# Substitutions in a nanobody against a bacterial haloacid dehalogenase

The target is a bacterial haloacid dehalogenase, possibly a single domain of the full protein. The site is a mostly helical surface with adjoining loops, mixing charged and hydrophobic side chains.

Target sequence: MISKSVQFKNMGKKYKGLMVDLDDTLIKSQKMYDLATQHTALYVSKEYGIDSDDFFNVVNEKYKIISRTFPSTHTRHSRILVYRLALASLNIKYELSLLPKLEDMYWDYFLSHVQLYDGVIETFSILKKRGVKIAVVSDGDLSTRIRKVEAIGLIPYVDEVVASEEVIFEKPFSAIFTLALSRLGIEAHEAIMLGNNFKNDIRGAQLLGIRSGIFNPPFDANLIGQDMQSIIVPDFVINSYQDLLCEFGIKEKLLDKCP

The binder is a 121-residue nanobody (VHH), which starts as: QGQLVESGGGLVQPGGSLRLSCADAGDLISGYIMAWYRQAPGKERELVARIANGGYTDYADFVKGRFTISRDNAKSTLYLQMNSLKPEDTAMYYCAREIYTYRGGFEVDYWGQGTRVTVSA

Computed backbone of the complex, before any changes:
Amino acid sequence: MISKSVQFKNMGKKYKGLMVDLDDTLIKSQKMYDLATQHTALYVSKEYGIDSDDFFNVVNEKYKIISRTFPSTHTRHSRILVYRLALASLNIKYELSLLPKLEDMYWDYFLSHVQLYDGVIETFSILKKRGVKIAVVSDGDLSTRIRKVEAIGLIPYVDEVVASEEVIFEKPFSAIFTLALSRLGIEAHEAIMLGNNFKNDIRGAQLLGIRSGIFNPPFDANLIGQDMQSIIVPDFVINSYQDLLCEFGIKEKLLDKCP
Amino acid sequence: QGQLVESGGGLVQPGGSLRLSCADAGDLISGYIMAWYRQAPGKERELVARIANGGYTDYADFVKGRFTISRDNAKSTLYLQMNSLKPEDTAMYYCAREIYTYRGGFEVDYWGQGTRVTVSA
Repeated sequence: MISKSVQFKNMGKKYKGLMVDLDDTLIKSQKMYDLATQHTALYVSKEYGIDSDDFFNVVNEKYKIISRTFPSTHTRHSRILVYRLALASLNIKYELSLLPKLEDMYWDYFLSHVQLYDGVIETFSILKKRGVKIAVVSDGDLSTRIRKVEAIGLIPYVDEVVASEEVIFEKPFSAIFTLALSRLGIEAHEAIMLGNNFKNDIRGAQLLGIRSGIFNPPFDANLIGQDMQSIIVPDFVINSYQDLLCEFGIKEKLLDKCP
Repeated sequence: QGQLVESGGGLVQPGGSLRLSCADAGDLISGYIMAWYRQAPGKERELVARIANGGYTDYADFVKGRFTISRDNAKSTLYLQMNSLKPEDTAMYYCAREIYTYRGGFEVDYWGQGTRVTVSA
């Protein structure tokens, strides 16, 4: 019966929601972490007479310690905790108000200079016009996640921001993905997850049956599935945000390039 | 003080067009969030449009697609193309450099001196 095969071909192809990672998927974060740290190191050098490169290196060392102390939780990203350890390890006498000041200085610099990837706003505008709901799904505290979205001009396009602070464990643990699905009011088979991290974004979403794509992956194939016991294969790859429209079945003014 | 310099204002009839320019002598524009604000007589300054260094833009609702903000970082210049002008667009127009503060959001840290736009009914 020919009509049965046509019916099955059309089932499950309409996606109603995009779940998207923030750092290094929507915004160019990688170099900003070091630049913002350097900015605070210059301030501390001027105020306390320590070499700015020494302070920079200690901050990065203490970041690793905080990250290990709070594994898989949003606290592992806390800048104020990192500055507390860095100042203590350098035997710098300081007033407690320096800690929130350094944290604010770090984020002020980061948020004033961070850049959005090309094509994001155009793509999100089209998705929103077609009724696709958009959730940012990002590890860290909710306040900083929302401020990142605001600083890069995405507030009008994003329906939800879901931070790992709202659940116990970060990606790839399931709770953050299920919370995002709940807030968008959609089921896993109706959602697409886009991210840049194979383990956290792709594997985490795929374990729940969410179609998952990698944005702008590193070309070094040796980084894919470096754990010899796991190979993570994304459902699709995009190198520009226009390609994302194809995954939602949306064709726009530039020729039909969708495979 | 006063390093951002606007030009291109003037008198125009309703439905007309103007292009505002903002130049800087101190490299204030490249690498920064830039904006246009306006102030009508008896009113507070209000955001017209914002543009990031990477080109994303944000417009006030009253613009409704009539204005376009753009930038040329190589020339350290900011632009506002104003089409379909209405009498209610009559205002002083200011070029502004913004920072994003973690606790306060977008804040202006440098203002231009302004250029007057008059749309006569």

Numbering runs sequentially along each chain and follows no antibody scheme. All structures and outcomes here are computed predictions, and none comes from an experiment. Each round makes one substitution in the parent sequence, meaning the best design so far.

## Round 1: Y100D

Tyr100, in the binder's CDR3, lies against target Leu111, Arg147, Glu150 and Ala151. It hydrogen-bonds to Glu150 and the Arg147 backbone, while its own backbone bonds to target Ser112.

With aspartate, predicted binding is weaker, and the parent sequence stays. The variant has no reliable pose, but a short carboxylate would probably lose the ring's packing and repel Glu150.

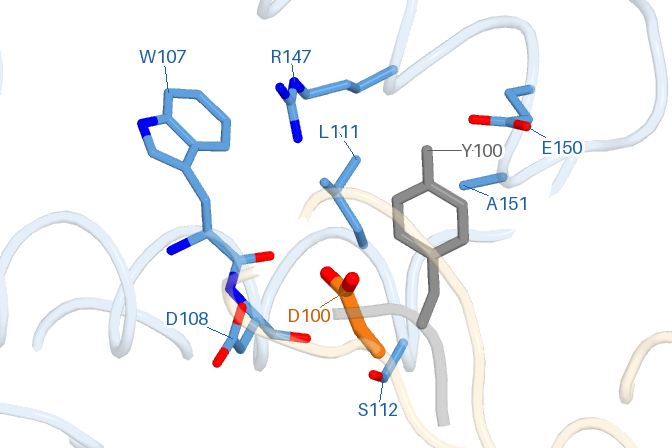
Y100D laid onto the parent's pose near target Leu111, Arg147 and Glu150, with the old side chain gray, the new one orange and target residues blue. Throughout, dashed lines are the polar contacts of just the one model drawn; the discussion ignores those that don't recur across predictions.

## Round 2: A52Y

Ala52, in the binder's CDR2, makes no consistent contact with the target. The modelled interaction gets much stronger with tyrosine, and A52Y is carried forward.

The ring rests on target Ala151, Ile152 and Gly153, and binder Tyr56 gains a hydrogen bond to the Ile152 backbone. Tyrosine likely covers surface that a methyl group cannot reach, with the target's small alanine and glycine letting it approach closely.

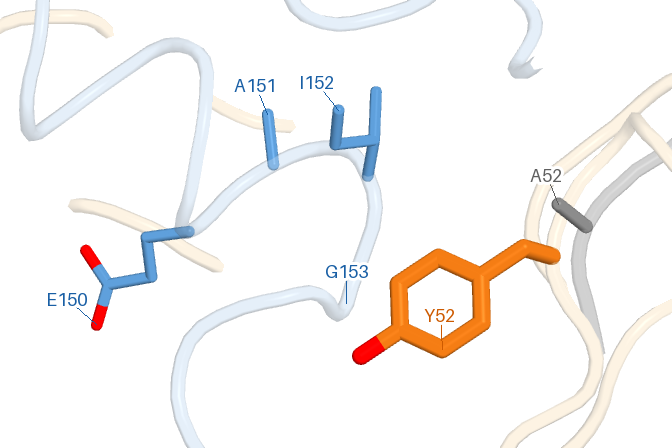
A52Y beside target Ala151, Ile152 and Gly153.

## Round 3: Y102K

Binder Tyr102, in CDR3, nestles against target Trp107, Thr144 and Arg147. It hydrogen-bonds to Ser143 and Thr144 and, through its backbone, to Asp108 and Arg147.

Lysine is predicted to be very harmful and is dropped. No dependable pose emerges. Presumably a flexible cation is a poor replacement for a flat ring, especially beside the positive Arg147.

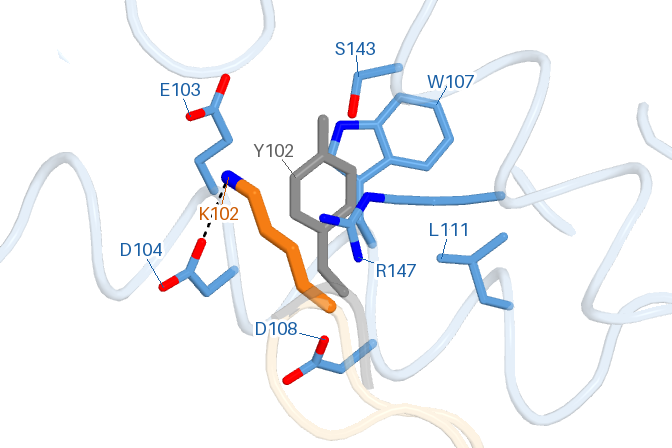
Y102K among target Trp107, Asp108, Ser143 and Arg147.

## Round 4: G54N

Gly54 of the binder's CDR2 only grazes target Gln115. The asparagine variant is inferior by the score, so glycine stays.

Asn54 makes marginal contact with target Leu116 and Ile152. Meanwhile binder Tyr56 loses its packing and hydrogen bond with Ile152, and binder Thr101 leaves target Asp108. A side chain here may disturb a loop shape that glycine accommodates easily.

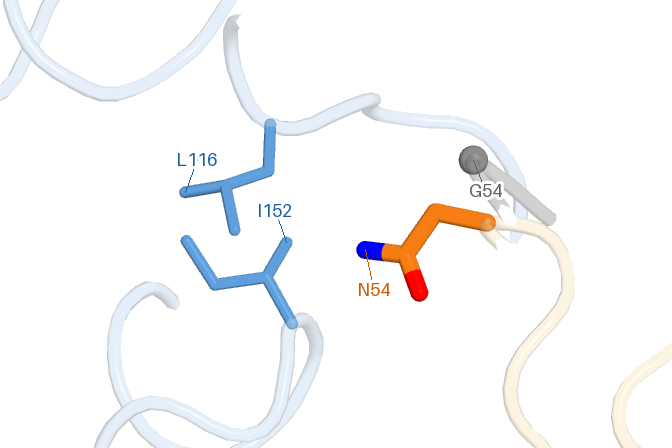
G54N with target Leu116 and Ile152.

## Round 5: Y52V

Binder Tyr52 covers target Ala151, Ile152 and Gly153. Replacing it with valine is expected to hurt, and the parent sequence keeps tyrosine.

Val52 reaches only Ile152. Binder Tyr56 also picks up target Tyr157 while losing Leu116 and Ile152. Like alanine, valine seems too short to span this patch, hydrophobic though it is.

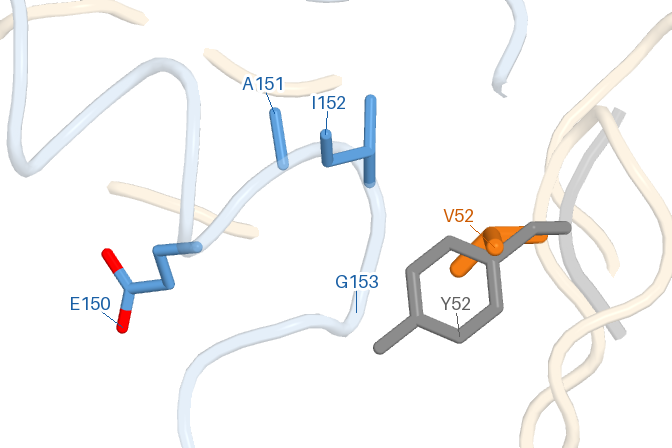
Y52V next to target Ala151, Ile152 and Gly153.

## Round 6: Y102Q

Glutamine replaces the binder ring that sits against target Trp107, Thr144 and Arg147. Predicted binding is far weaker, and Tyr102 remains.

The variant cannot be placed with confidence. Since a neutral amide fares badly, as lysine does, the common cause is probably the missing aromatic ring more than any added charge.

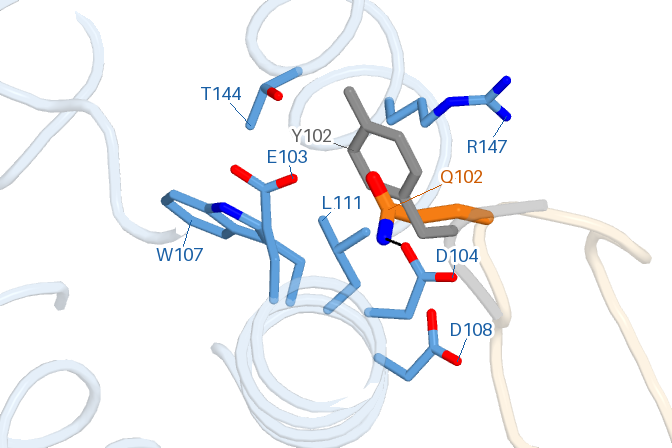
Y102Q among target Trp107, Thr144 and Arg147.

## Round 7: T101R

Thr101, in the binder's CDR3, leans on target Asp108. Arginine is predicted to be helpful, and T101R joins A52Y in the parent sequence.

Arg101 forms a salt bridge with Asp108, which is the likely source of the gain. Elsewhere, binder Ile99 now meets target Ser112, and binder Tyr102 meets target Asp104. Binder Tyr56 exchanges target Leu116 and Ile152, hydrogen bond included, for Tyr157, so those contacts appear dispensable.

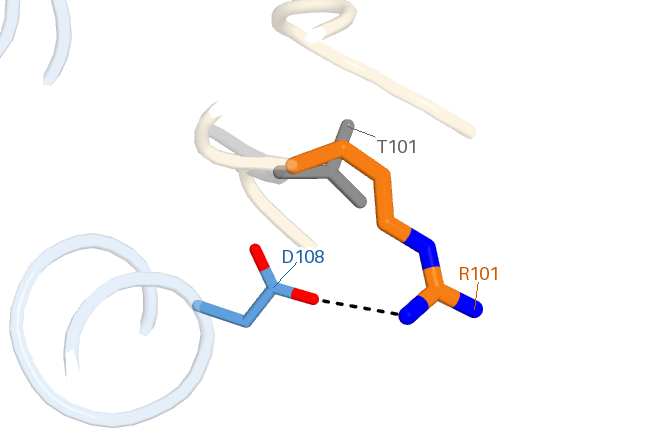
T101R beside target Asp108.

## Round 8: Y56F

Binder Tyr56, in CDR2, now contacts target Gly153 and Tyr157. Removing its hydroxyl is predicted to be harmless but brings no advantage, so the parent sequence is unchanged.

Phe56 keeps both neighbours and adds target Leu116, Val120, Ile121 and Leu154. The hydroxyl seems unnecessary here, and the contacts do not explain why the broader hydrophobic footprint earns nothing.

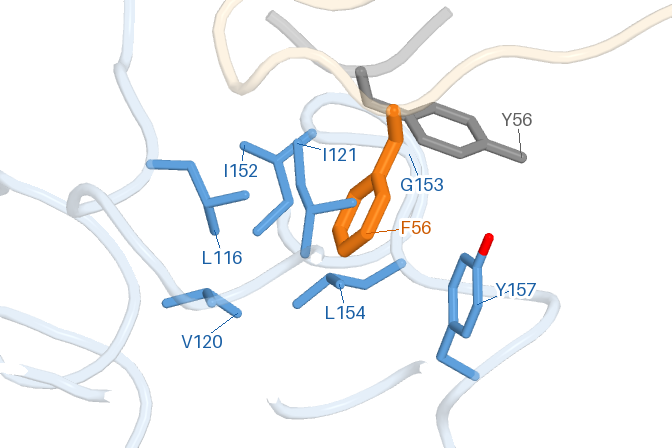
Y56F with target Leu116, Ile121, Gly153 and Tyr157.

## Round 9: I99L

Ile99 of the binder's CDR3 touches target Ser112. With leucine the modelled interaction is about the same, and isoleucine is retained.

Leu99 touches the same serine, although binder Phe106 loses contact with target Ala151. The position of the side chain's branch apparently matters little.

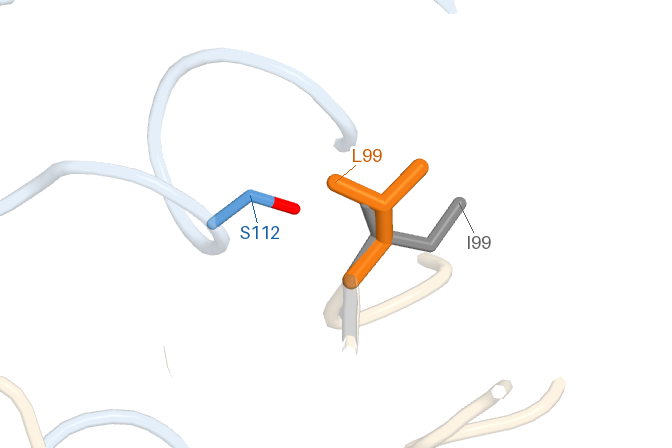
I99L beside target Ser112.

## Round 10: Y100H

Binder Tyr100 still lies across target Leu111, Arg147, Glu150 and Ala151, with hydrogen bonds to Glu150 and Ser112. The histidine variant is far inferior by the score and is set aside.

His100 keeps all of these contacts, and the only loss is between binder Phe106 and target Ala151, so the contacts hardly explain so large a drop. The smaller, more polar ring may fill the space less well.

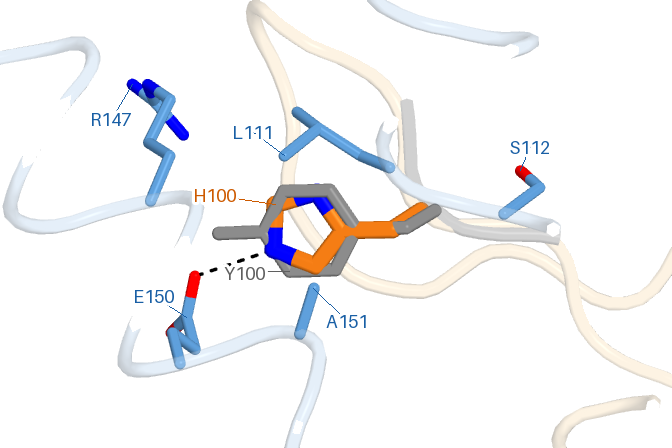
Y100H among target Leu111, Ser112, Arg147, Glu150 and Ala151.

## Round 11: R101Y

Binder Arg101 pairs with the carboxylate of target Asp108. The modelled interaction gets much weaker with tyrosine, so arginine stays.

Tyr101 only brushes Asp108, and the salt bridge is gone. That loss probably matters, and the rigid ring may also fit poorly where the smaller threonine can rest against the aspartate.

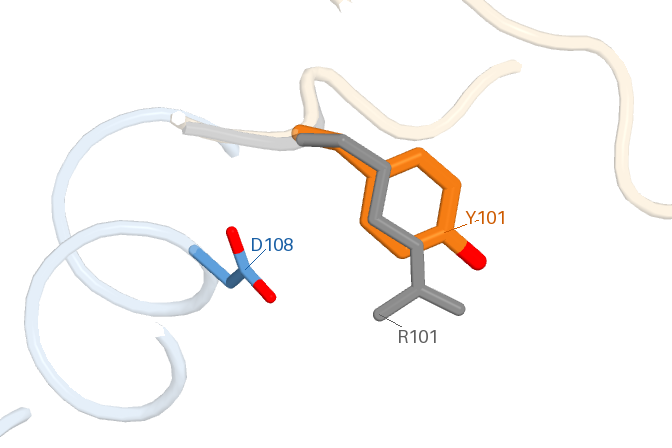
R101Y next to target Asp108.

## Round 12: G104Q

Gly104, in the binder's CDR3, has no stable target contact. Glutamine leaves predicted binding essentially unchanged and is not adopted.

Gln104 makes glancing contact with target Arg147, while binder Ile99 slips off target Ser112. The position appears peripheral, with room for a side chain but little for it to do.

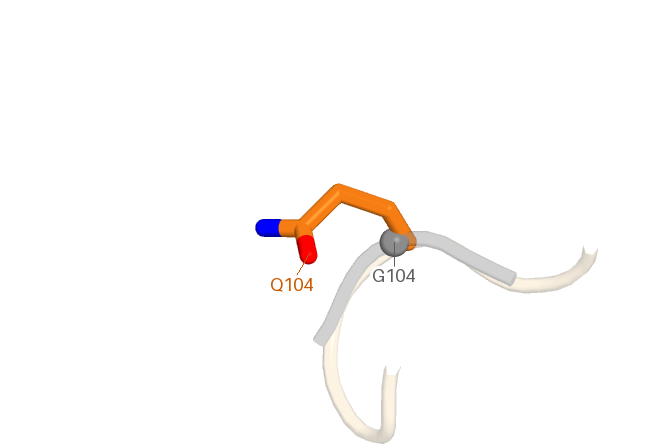
G104Q, with no target residue close enough to be drawn.

## Round 13: G54R

In the current parent sequence, binder Gly54 just skims target Leu116. Arginine is predicted to be harmful, and glycine is kept.

Arg54 gains a salt bridge with target Asp118 and a hydrogen bond to the Leu116 backbone, but it also comes close to target Lys28. Repulsion from that lysine may offset the gains. Because neutral asparagine also ranks lower, a preference for glycine in this loop is the simpler inference.

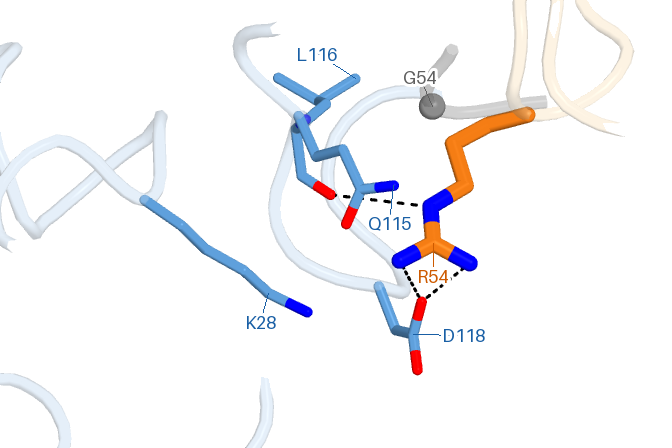
G54R among target Lys28, Gln115, Leu116 and Asp118.

## Round 14: Y100N

Asparagine takes the place of the binder ring lying on target Leu111, Arg147, Glu150 and Ala151. This substitution is expected to hurt badly, and the parent sequence stands.

There is no trustworthy pose to inspect. Aspartate, histidine and asparagine can all form hydrogen bonds, yet none replaces tyrosine, which suggests that its size and broad aromatic face are what count.

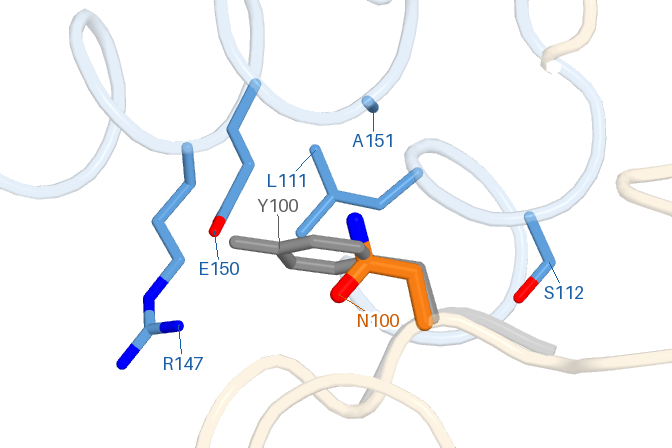
Y100N near target Leu111, Arg147, Glu150 and Ala151.

## Round 15: Y56T

Binder Tyr56 rests against target Gly153 and Tyr157. Predicted binding is stronger with threonine, and Y56T enters the parent sequence.

Thr56 gives up Tyr157, contacts target Ile121 and Gly153, and hydrogen-bonds to the backbone of target Ile152. A short side chain plausibly combines packing with a well-placed hydroxyl. In this background tyrosine does not make that bond, and neither does phenylalanine.

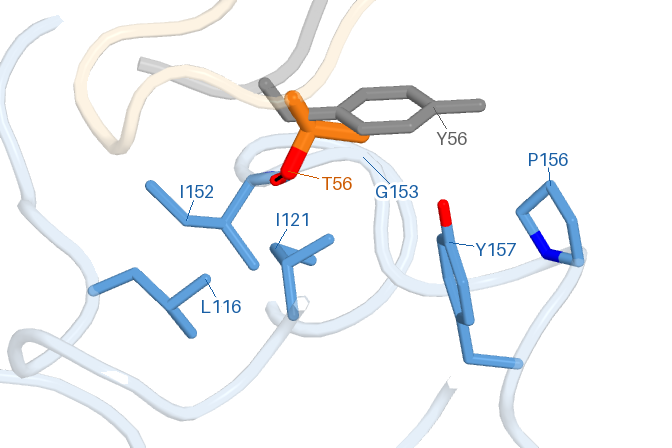
Y56T with target Ile121, Ile152, Gly153 and Tyr157.

## Round 16: I99L

Binder Ile99 still touches target Ser112, and leucine is now tried with Thr56 present. The variant is neither superior nor inferior by the score, so Ile99 stays.

Leu99 preserves the serine contact, again suggesting that either isomer serves.

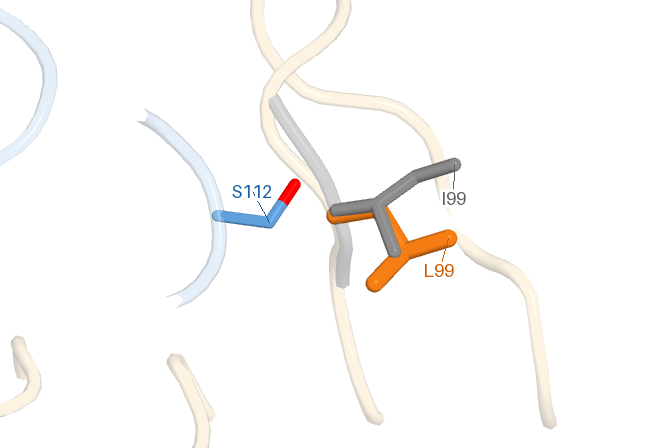
I99L with target Ser112.

## The best design and what the target wants

The best design carries A52Y/Y56T/T101R. It is far superior to the start by the score, and its interface is predicted with moderate confidence.

Final sequence: QGQLVESGGGLVQPGGSLRLSCADAGDLISGYIMAWYRQAPGKERELVARIYNGGTTDYADFVKGRFTISRDNAKSTLYLQMNSLKPEDTAMYYCAREIYRYRGGFEVDYWGQGTRVTVSA

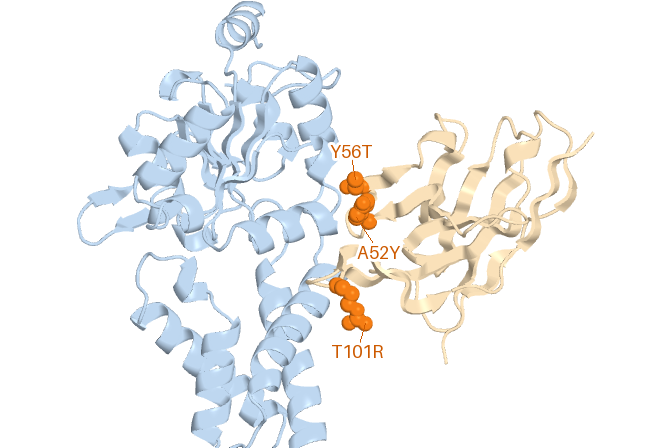
The whole final complex, with the target pale blue, the binder pale orange and the side chains that differ from the start as orange spheres.

In CDR3, the predictions favor tyrosines at binder positions 100 and 102, the first against target Leu111, Arg147, Glu150 and Ala151, the second against Trp107, Thr144 and Arg147. Between them they favor arginine at 101, paired with target Asp108. Binder Arg103 forms further salt bridges with target Glu103 and Asp104, and binder Phe106 lies on Glu150 and Ala151, though neither position is varied.

In CDR2, the predictions favor a large ring at binder position 52 to cover target Ala151 through Gly153, glycine at 54, and threonine at 56 to reach the target's Ile152 backbone. Leucine at binder position 99 and glutamine at 104, both in CDR3, are tolerated without benefit.

The substitutions to avoid, by these predictions, are smaller polar or charged residues in place of the CDR3 tyrosines, a short side chain at 52, tyrosine at 101, and asparagine or arginine at 54. Extra contacts alone, even a new salt bridge, do not ensure stronger predicted binding.